Engineer: The target is an AP2/ERF domain-containing protein from Alphaproteobacteria.

Target sequence: MQHPDYPETLHCGCICAGHMEEDVERARRREASMKNAARRRAAWPNRKAWRRSRQGNLVISDQGYHVTIFEHADGWHGVIQRSATGYKRFSRRVYSSQRAAQLAAFDAILFLLQER

Starting minibinder: EISKAEFLRDIYSFFWNILESGGDFNFGSGDTVSAAEQAERLENFEKAFEKLEERAESGEVSIETIYALLSQFFPRDLLDYVFN

Analyst: All structures and outcomes here are computed, so "stronger" and "weaker" describe predicted interfaces, not measured affinities.

Engineer: What happens when the binder's first helix takes Phe7 to Asp and Leu19 to Ala?

Analyst: Predicted affinity is much lower. Phe7 lies against the target's Glu31 and Met34, and Asp trades that for a salt bridge with the target's Lys35. Position 19 only grazes the target either way, so the lost aromatic packing is the likelier cause.

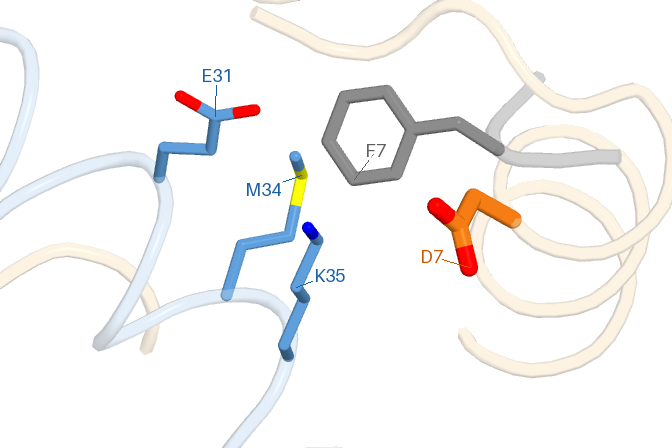
Phe7 to Asp, with the old side chain gray, the new one orange, and the target's Glu31, Met34 and Lys35 blue. Only one of the repeated predictions is pictured each time, with dashes for its possible hydrogen bonds; some don't hold up in repeat predictions, and the text doesn't count them.

Engineer: How about Ser21 to Lys, Val33 to Tyr and Phe83 to Leu?

Analyst: These are predicted to impair binding severely. Ser21, in the first helix, nestles against the target's Ala104, Asp107 and Ala108, whereas Lys hardly reaches Asp107, perhaps being too long to settle there. Leu83, in the fourth helix, keeps the target's Met34 but loses Arg30. Loop residue Tyr33 finds no lasting contact.

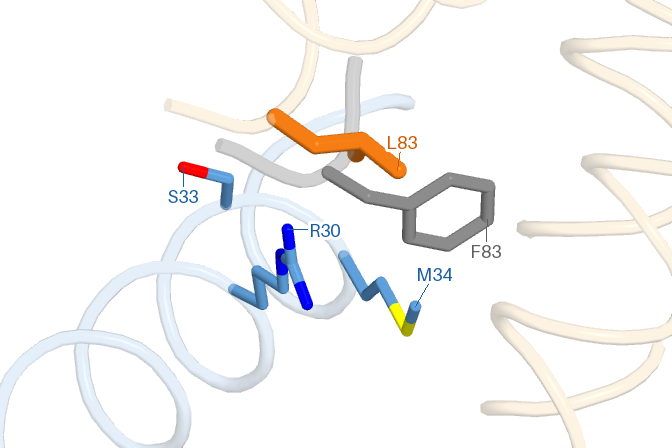
Phe83 to Leu, beside the target's Arg30, Ser33 and Met34.

Engineer: And Gly22 to Leu with Phe25 to Gln?

Analyst: The modelled interaction gets far weaker, with no reliable placement of the binder. Phe25, in the first helix, normally sits between the target's strand residues Gly78, Val79 and Ile80 and its helical Ala104, Ala105 and Ala108. Polar Gln probably suits that hydrophobic pocket poorly, and Leu22 may add crowding.

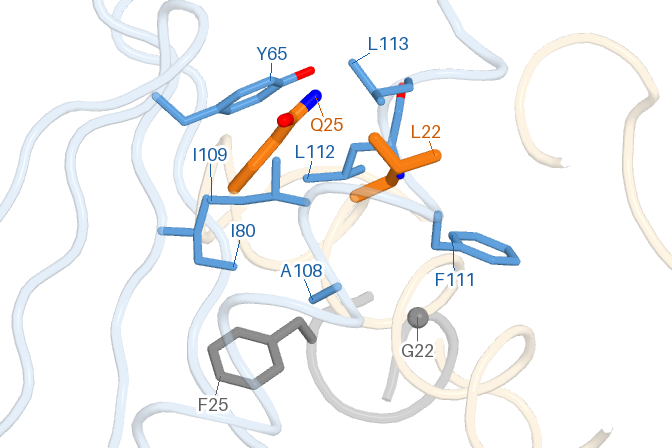
Phe25 to Gln and Gly22 to Leu, laid onto the earlier pose near the target's Ile80, Ala108 and Phe111.

Engineer: What do Phe15 to Leu and Val82 to Leu do?

Analyst: They come out far behind in the prediction, again without a trustworthy pose. Originally Val82, in the fourth helix, rests on the target's Met34, which Phe15 only brushes. Both swaps stay hydrophobic, so shape or the binder's own packing may matter, but the contacts don't settle it.

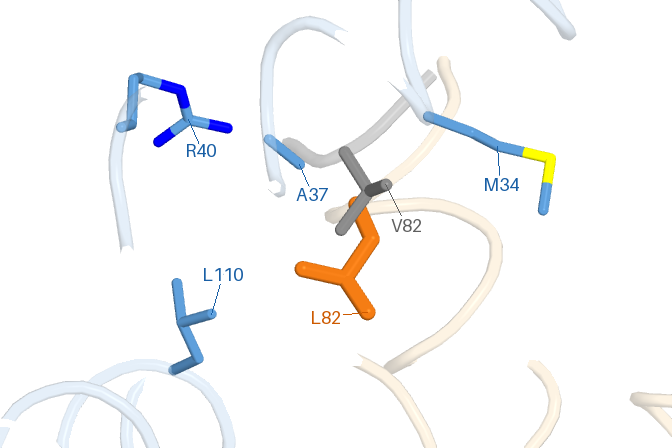
Val82 to Leu, near the target's Met34, Ala37, Arg40 and Leu110.

Engineer: Suppose we take Asn17 to Gln and Phe83 to Val.

Analyst: Predicted affinity drops sharply. Gln17, in the first helix, adds a hydrogen bond to the target's Arg41. Val83 still meets the target's Arg30 and Met34 but loses the backbone hydrogen bond to Ser33. The binder's Phe14 also slips off the target's Met34 and Leu110, which may outweigh the new bond.

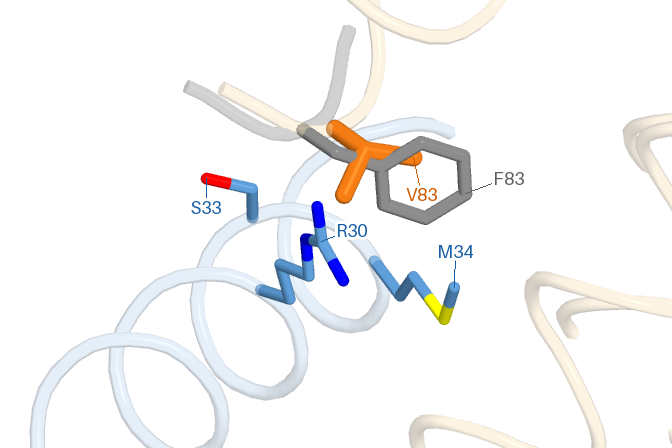
Phe83 to Val, with the target's Arg30, Ser33 and Met34.

Engineer: Where do Ile18 to Thr and Tyr81 to Trp leave us?

Analyst: Behind in the prediction. Ile18, in the first helix, covers the target's Leu110 and Phe111, while the smaller, more polar Thr keeps only Phe111. Trp81, in the fourth helix, gains the target's Ala37 but gives up Leu113 and a backbone hydrogen bond to Arg40. Either swap could be responsible.

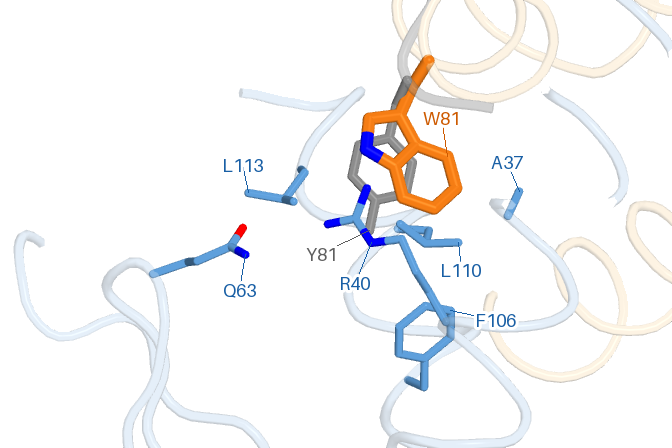
Tyr81 to Trp, among the target's Ala37, Arg40, Leu110 and Leu113.

Engineer: What about the binder's ends, Glu1 to Asp and Asn84 to Ser?

Analyst: Predicted affinity is about the same. Asp1 loses a faint contact with the target's Lys35, and Ser84 gains a backbone hydrogen bond to the target's Ser33. Neither swap is kept.

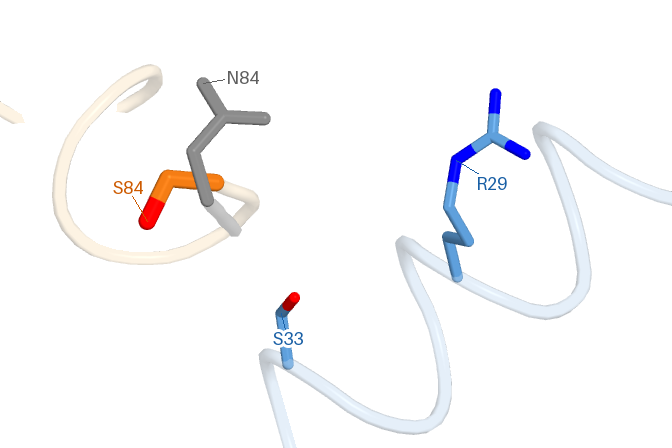
Asn84 to Ser, near the target's Arg29 and Ser33.

Engineer: Does anything change with Gly22 to Met and Glu64 to Tyr?

Analyst: The modelled interaction gets weaker. Met22 reaches the target's Phe111, and Tyr64, in the third helix, touches the target's Asp23 and hydrogen-bonds to Arg26. However, the binder's Phe7 leaves the target's Glu31 and Met34, and Phe14 leaves Leu110. The added bulk may disturb the existing fit.

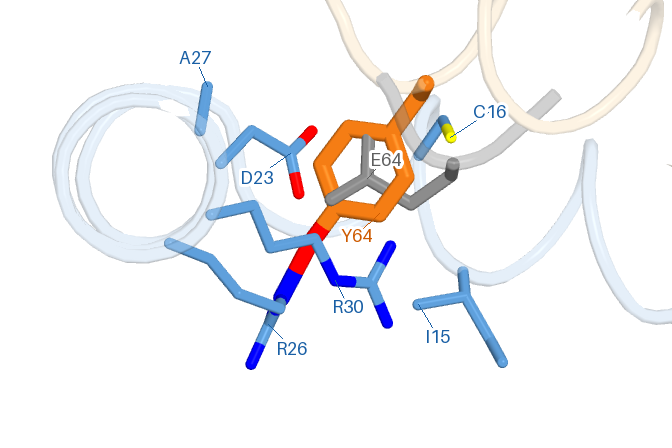
Glu64 to Tyr, near the target's Asp23, Arg26 and Arg30.

Engineer: How do Val33 to Lys and Tyr81 to Ser fare?

Analyst: They finish level in the prediction and aren't kept. Lys33 has no stable partner, and Ser81 gives up the ring's contacts with the target's Leu110 and Leu113. That suggests the Tyr81 ring is dispensable.

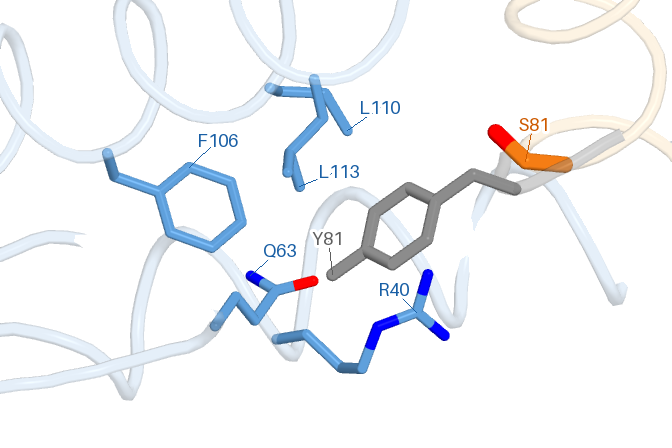
Tyr81 to Ser, with the target's Arg40, Leu110 and Leu113.

Engineer: And Ser21 to Ile, Leu78 to Met and Asn84 to Tyr together?

Analyst: That set is predicted to impair binding. Ile21 keeps serine's neighbours and adds the target's Phe111. Met78, in the fourth helix, moves from the target's Leu110 to Gln114, and Tyr84 makes a backbone hydrogen bond to Ser33. The binder's Phe14 loses the target's Met34 and Ala38, so local gains may cost packing elsewhere.

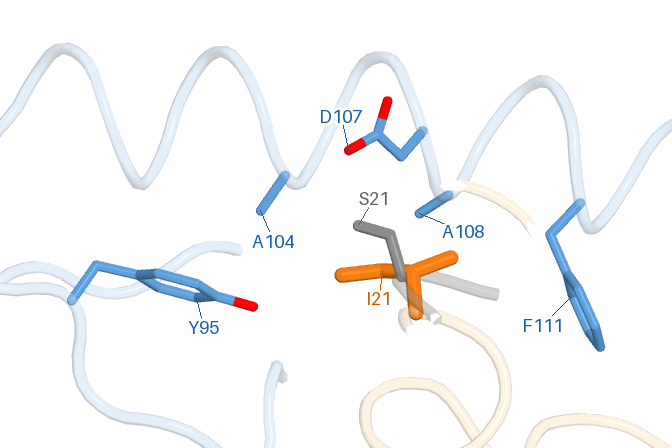
Ser21 to Ile, facing the target's Ala104, Asp107, Ala108 and Phe111.

Engineer: What if Glu1 to Asp is paired with Arg41 to Tyr?

Analyst: Predicted affinity is lower. The binder's Arg41, in the second helix, lies against the target's Phe111, but Tyr makes no lasting contact, nor does Asp1. Since Asp1 appeared in a neutral trial, Tyr41 is the stronger suspect.

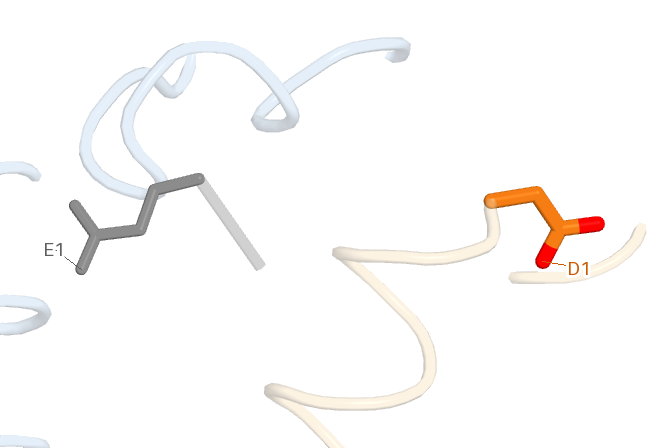
Glu1 to Asp, with the old binder laid onto the new pose and no target residue close enough to draw.

Engineer: How about Asn17 to Trp, Ser21 to Asn and Arg41 to Ser?

Analyst: The modelled interaction gets much weaker, and the binder's position is uncertain. The original residues meet the target at Arg41, around Ala108 and at Phe111, respectively. Larger side chains at 17 and 21 might crowd the first helix away, but that is conjecture.

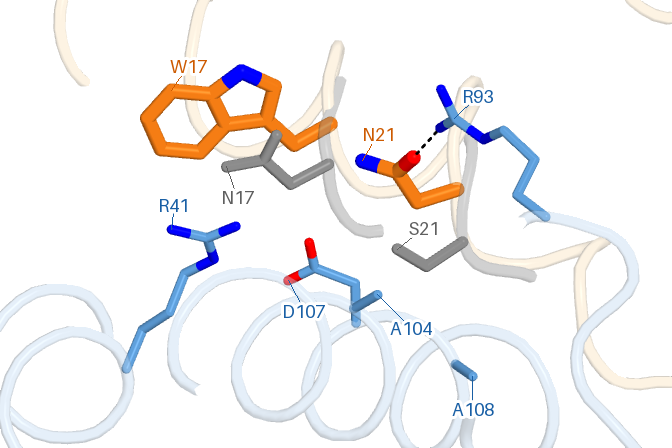
Ser21 to Asn and Asn17 to Trp, near the target's Arg41, Ala104, Asp107 and Ala108.

Engineer: What comes of Glu1 to Ser, Phe25 to Ala and Ile63 to Val?

Analyst: A large fall in predicted affinity. Ala25 leaves the pocket empty, the pose shifts, and the binder's Asp24 loses its backbone bond with the target's Arg92. Ser1 has no partner, and Val63, in the third helix, trades the target's Ala27 for Glu31. Together with the Gln25 trial, this suggests Phe25 is an anchor.

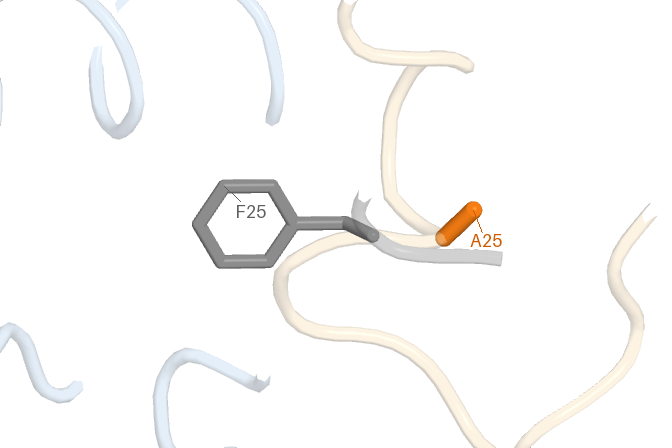
Phe25 to Ala, with the old binder laid onto the new pose and no target residue within drawing range.

Engineer: And Lys4 to Arg with Phe27 to Glu?

Analyst: This pair is predicted to improve binding and becomes the best design so far. Loop residue 27 keeps its backbone hydrogen bond with the target's Phe90, while its packing moves from Arg92 to Phe90. An acid plausibly suits this arginine-rich stretch, though no salt bridge from it appears here. Arg4, in the first helix, has no steady partner, so the contacts leave the gain largely unexplained.

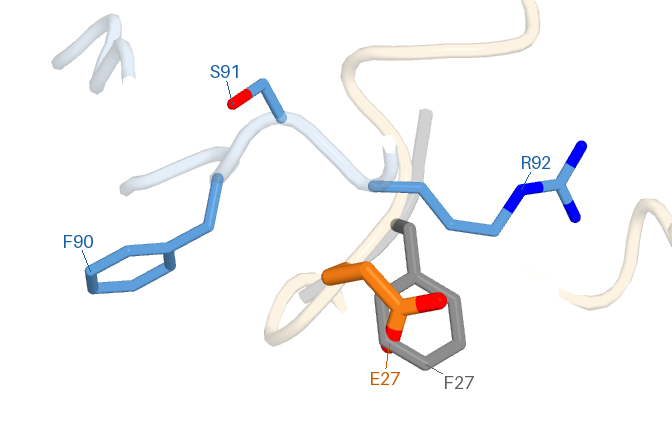
Phe27 to Glu, alongside the target's Phe90, Ser91 and Arg92.

Engineer: On that design, what do Ser21 to Ala, Asn26 to Ala and Arg41 to Ile do?

Analyst: The modelled interaction is essentially unchanged, so they aren't adopted. Ala21 keeps serine's contacts, while Ala26 loses a backbone hydrogen bond with the target's Phe90. Ile41 doesn't engage the target, so the binder's arginine there seems replaceable.

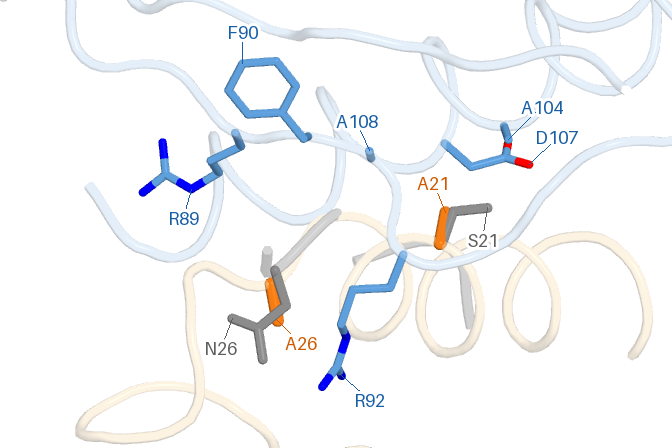
Ser21 to Ala and Asn26 to Ala, near the target's Phe90, Ala104, Asp107 and Ala108.

Engineer: What about Asp10 to Leu with Ser21 to Ala and Asn26 to Ala?

Analyst: That comes out ahead in the prediction, and all three join the best design so far. Asp10, in the first helix, only skims the target's Met34, whereas Leu lies against Lys35 and Ala38, extending the hydrophobic face. Ala21 stays by the target's Asp107 and Ala108, while positions 26 and 27 lose their backbone bonds to Phe90. Leu10 probably helps, although the previous trial also changed position 41, so it isn't isolated.

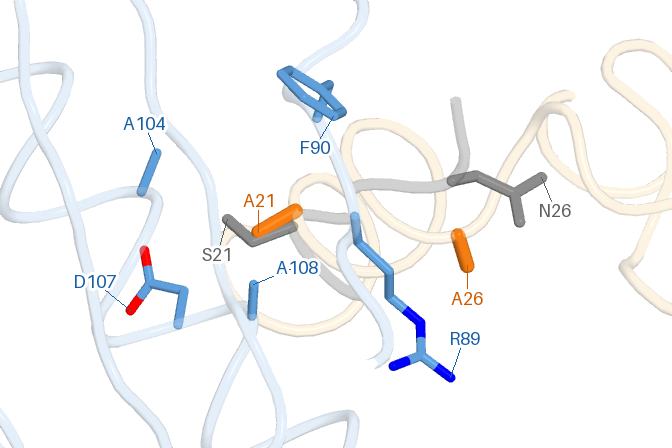
Ser21 to Ala and Asn26 to Ala, with the target's Arg89, Phe90, Asp107 and Ala108.

Engineer: From there, how do Phe7 to Asn and Phe14 to Ala do?

Analyst: Predicted affinity is far lower. Phe14, in the first helix, spans the target's Met34, Ala37, Ala38, Arg41 and Leu110, but Ala scarcely reaches Met34. Asn7 keeps the target's Glu31 and loses Met34 and Lys35. Removing both rings probably uncovers much of the hydrophobic patch.

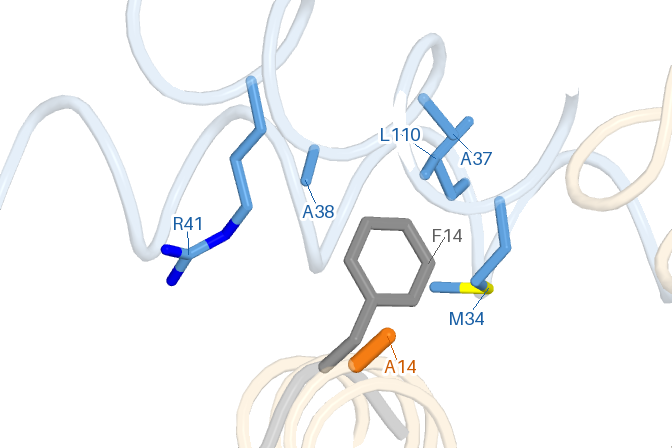
Phe14 to Ala, facing the target's Met34, Ala37, Ala38, Arg41 and Leu110.

Engineer: And Gly22 to Ala with Gly28 to Glu?

Analyst: Predicted binding holds steady, and neither is kept. Ala22 meets the target's Phe111, loop residue Glu28 touches Phe90, and the binder's Glu27 gains a salt bridge with the target's Arg89. Added contacts evidently need not raise predicted affinity.

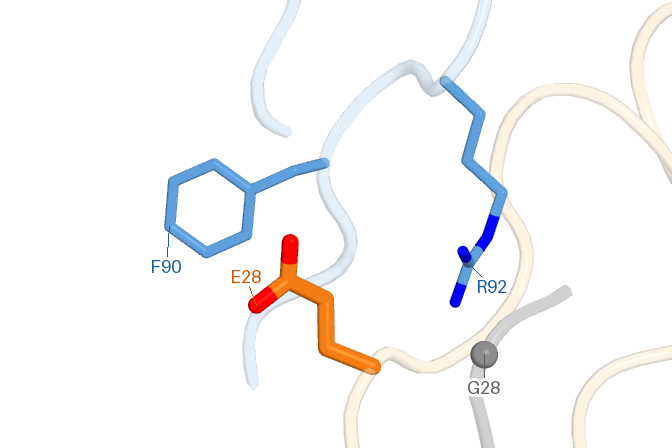
Gly28 to Glu, beside the target's Phe90 and Arg92.

Engineer: Which design is best overall?

Analyst: The one carrying Lys4 to Arg, Asp10 to Leu, Ser21 to Ala, Asn26 to Ala and Phe27 to Glu. It comes out far ahead of the start in the prediction, with a confidently modelled interface.

Final sequence: EISRAEFLRLIYSFFWNILEAGGDFAEGSGDTVSAAEQAERLENFEKAFEKLEERAESGEVSIETIYALLSQFFPRDLLDYVFN

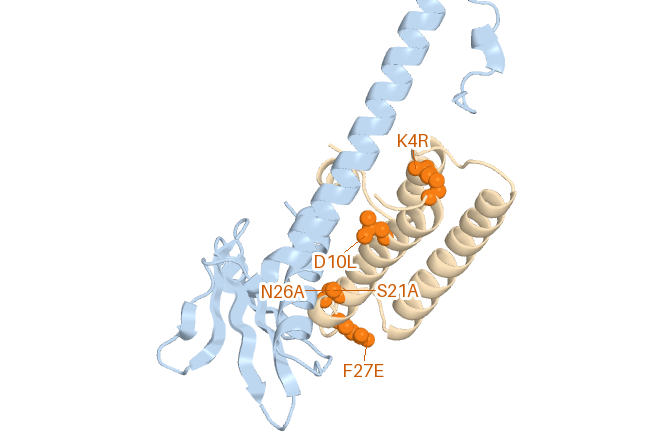
The final complex, with the target pale blue, the binder pale orange and the changed side chains as orange spheres.

Engineer: So what does this target want from a binder?

Analyst: The predictions favor a hydrophobic first helix, with Phe25 in the pocket by the target's Ile80 and Ala108, and Phe7, Leu10 and Phe14 covering the target's Met34 to Ala38. The binder's Ile18 and Leu78 cover the target's Leu110, while Val82 and Phe83 close around its Met34.

At the edges, they favor complementary charges. In the final model, the binder's Glu20 and Glu27 pair with the target's Arg93 and Arg92, and its Arg4 pairs with the target's Glu31. The binder's Asp24 hydrogen-bonds to the target's Tyr95.

They also favor small residues, Ser or Ala at binder position 21 and Gly or Ala at 22. Avoid bulk there, and avoid replacing the phenylalanines at 7, 14, 25 or 83 with smaller or polar side chains. Every such trial fell behind in the prediction, though each combined swaps, so individual roles remain inferences.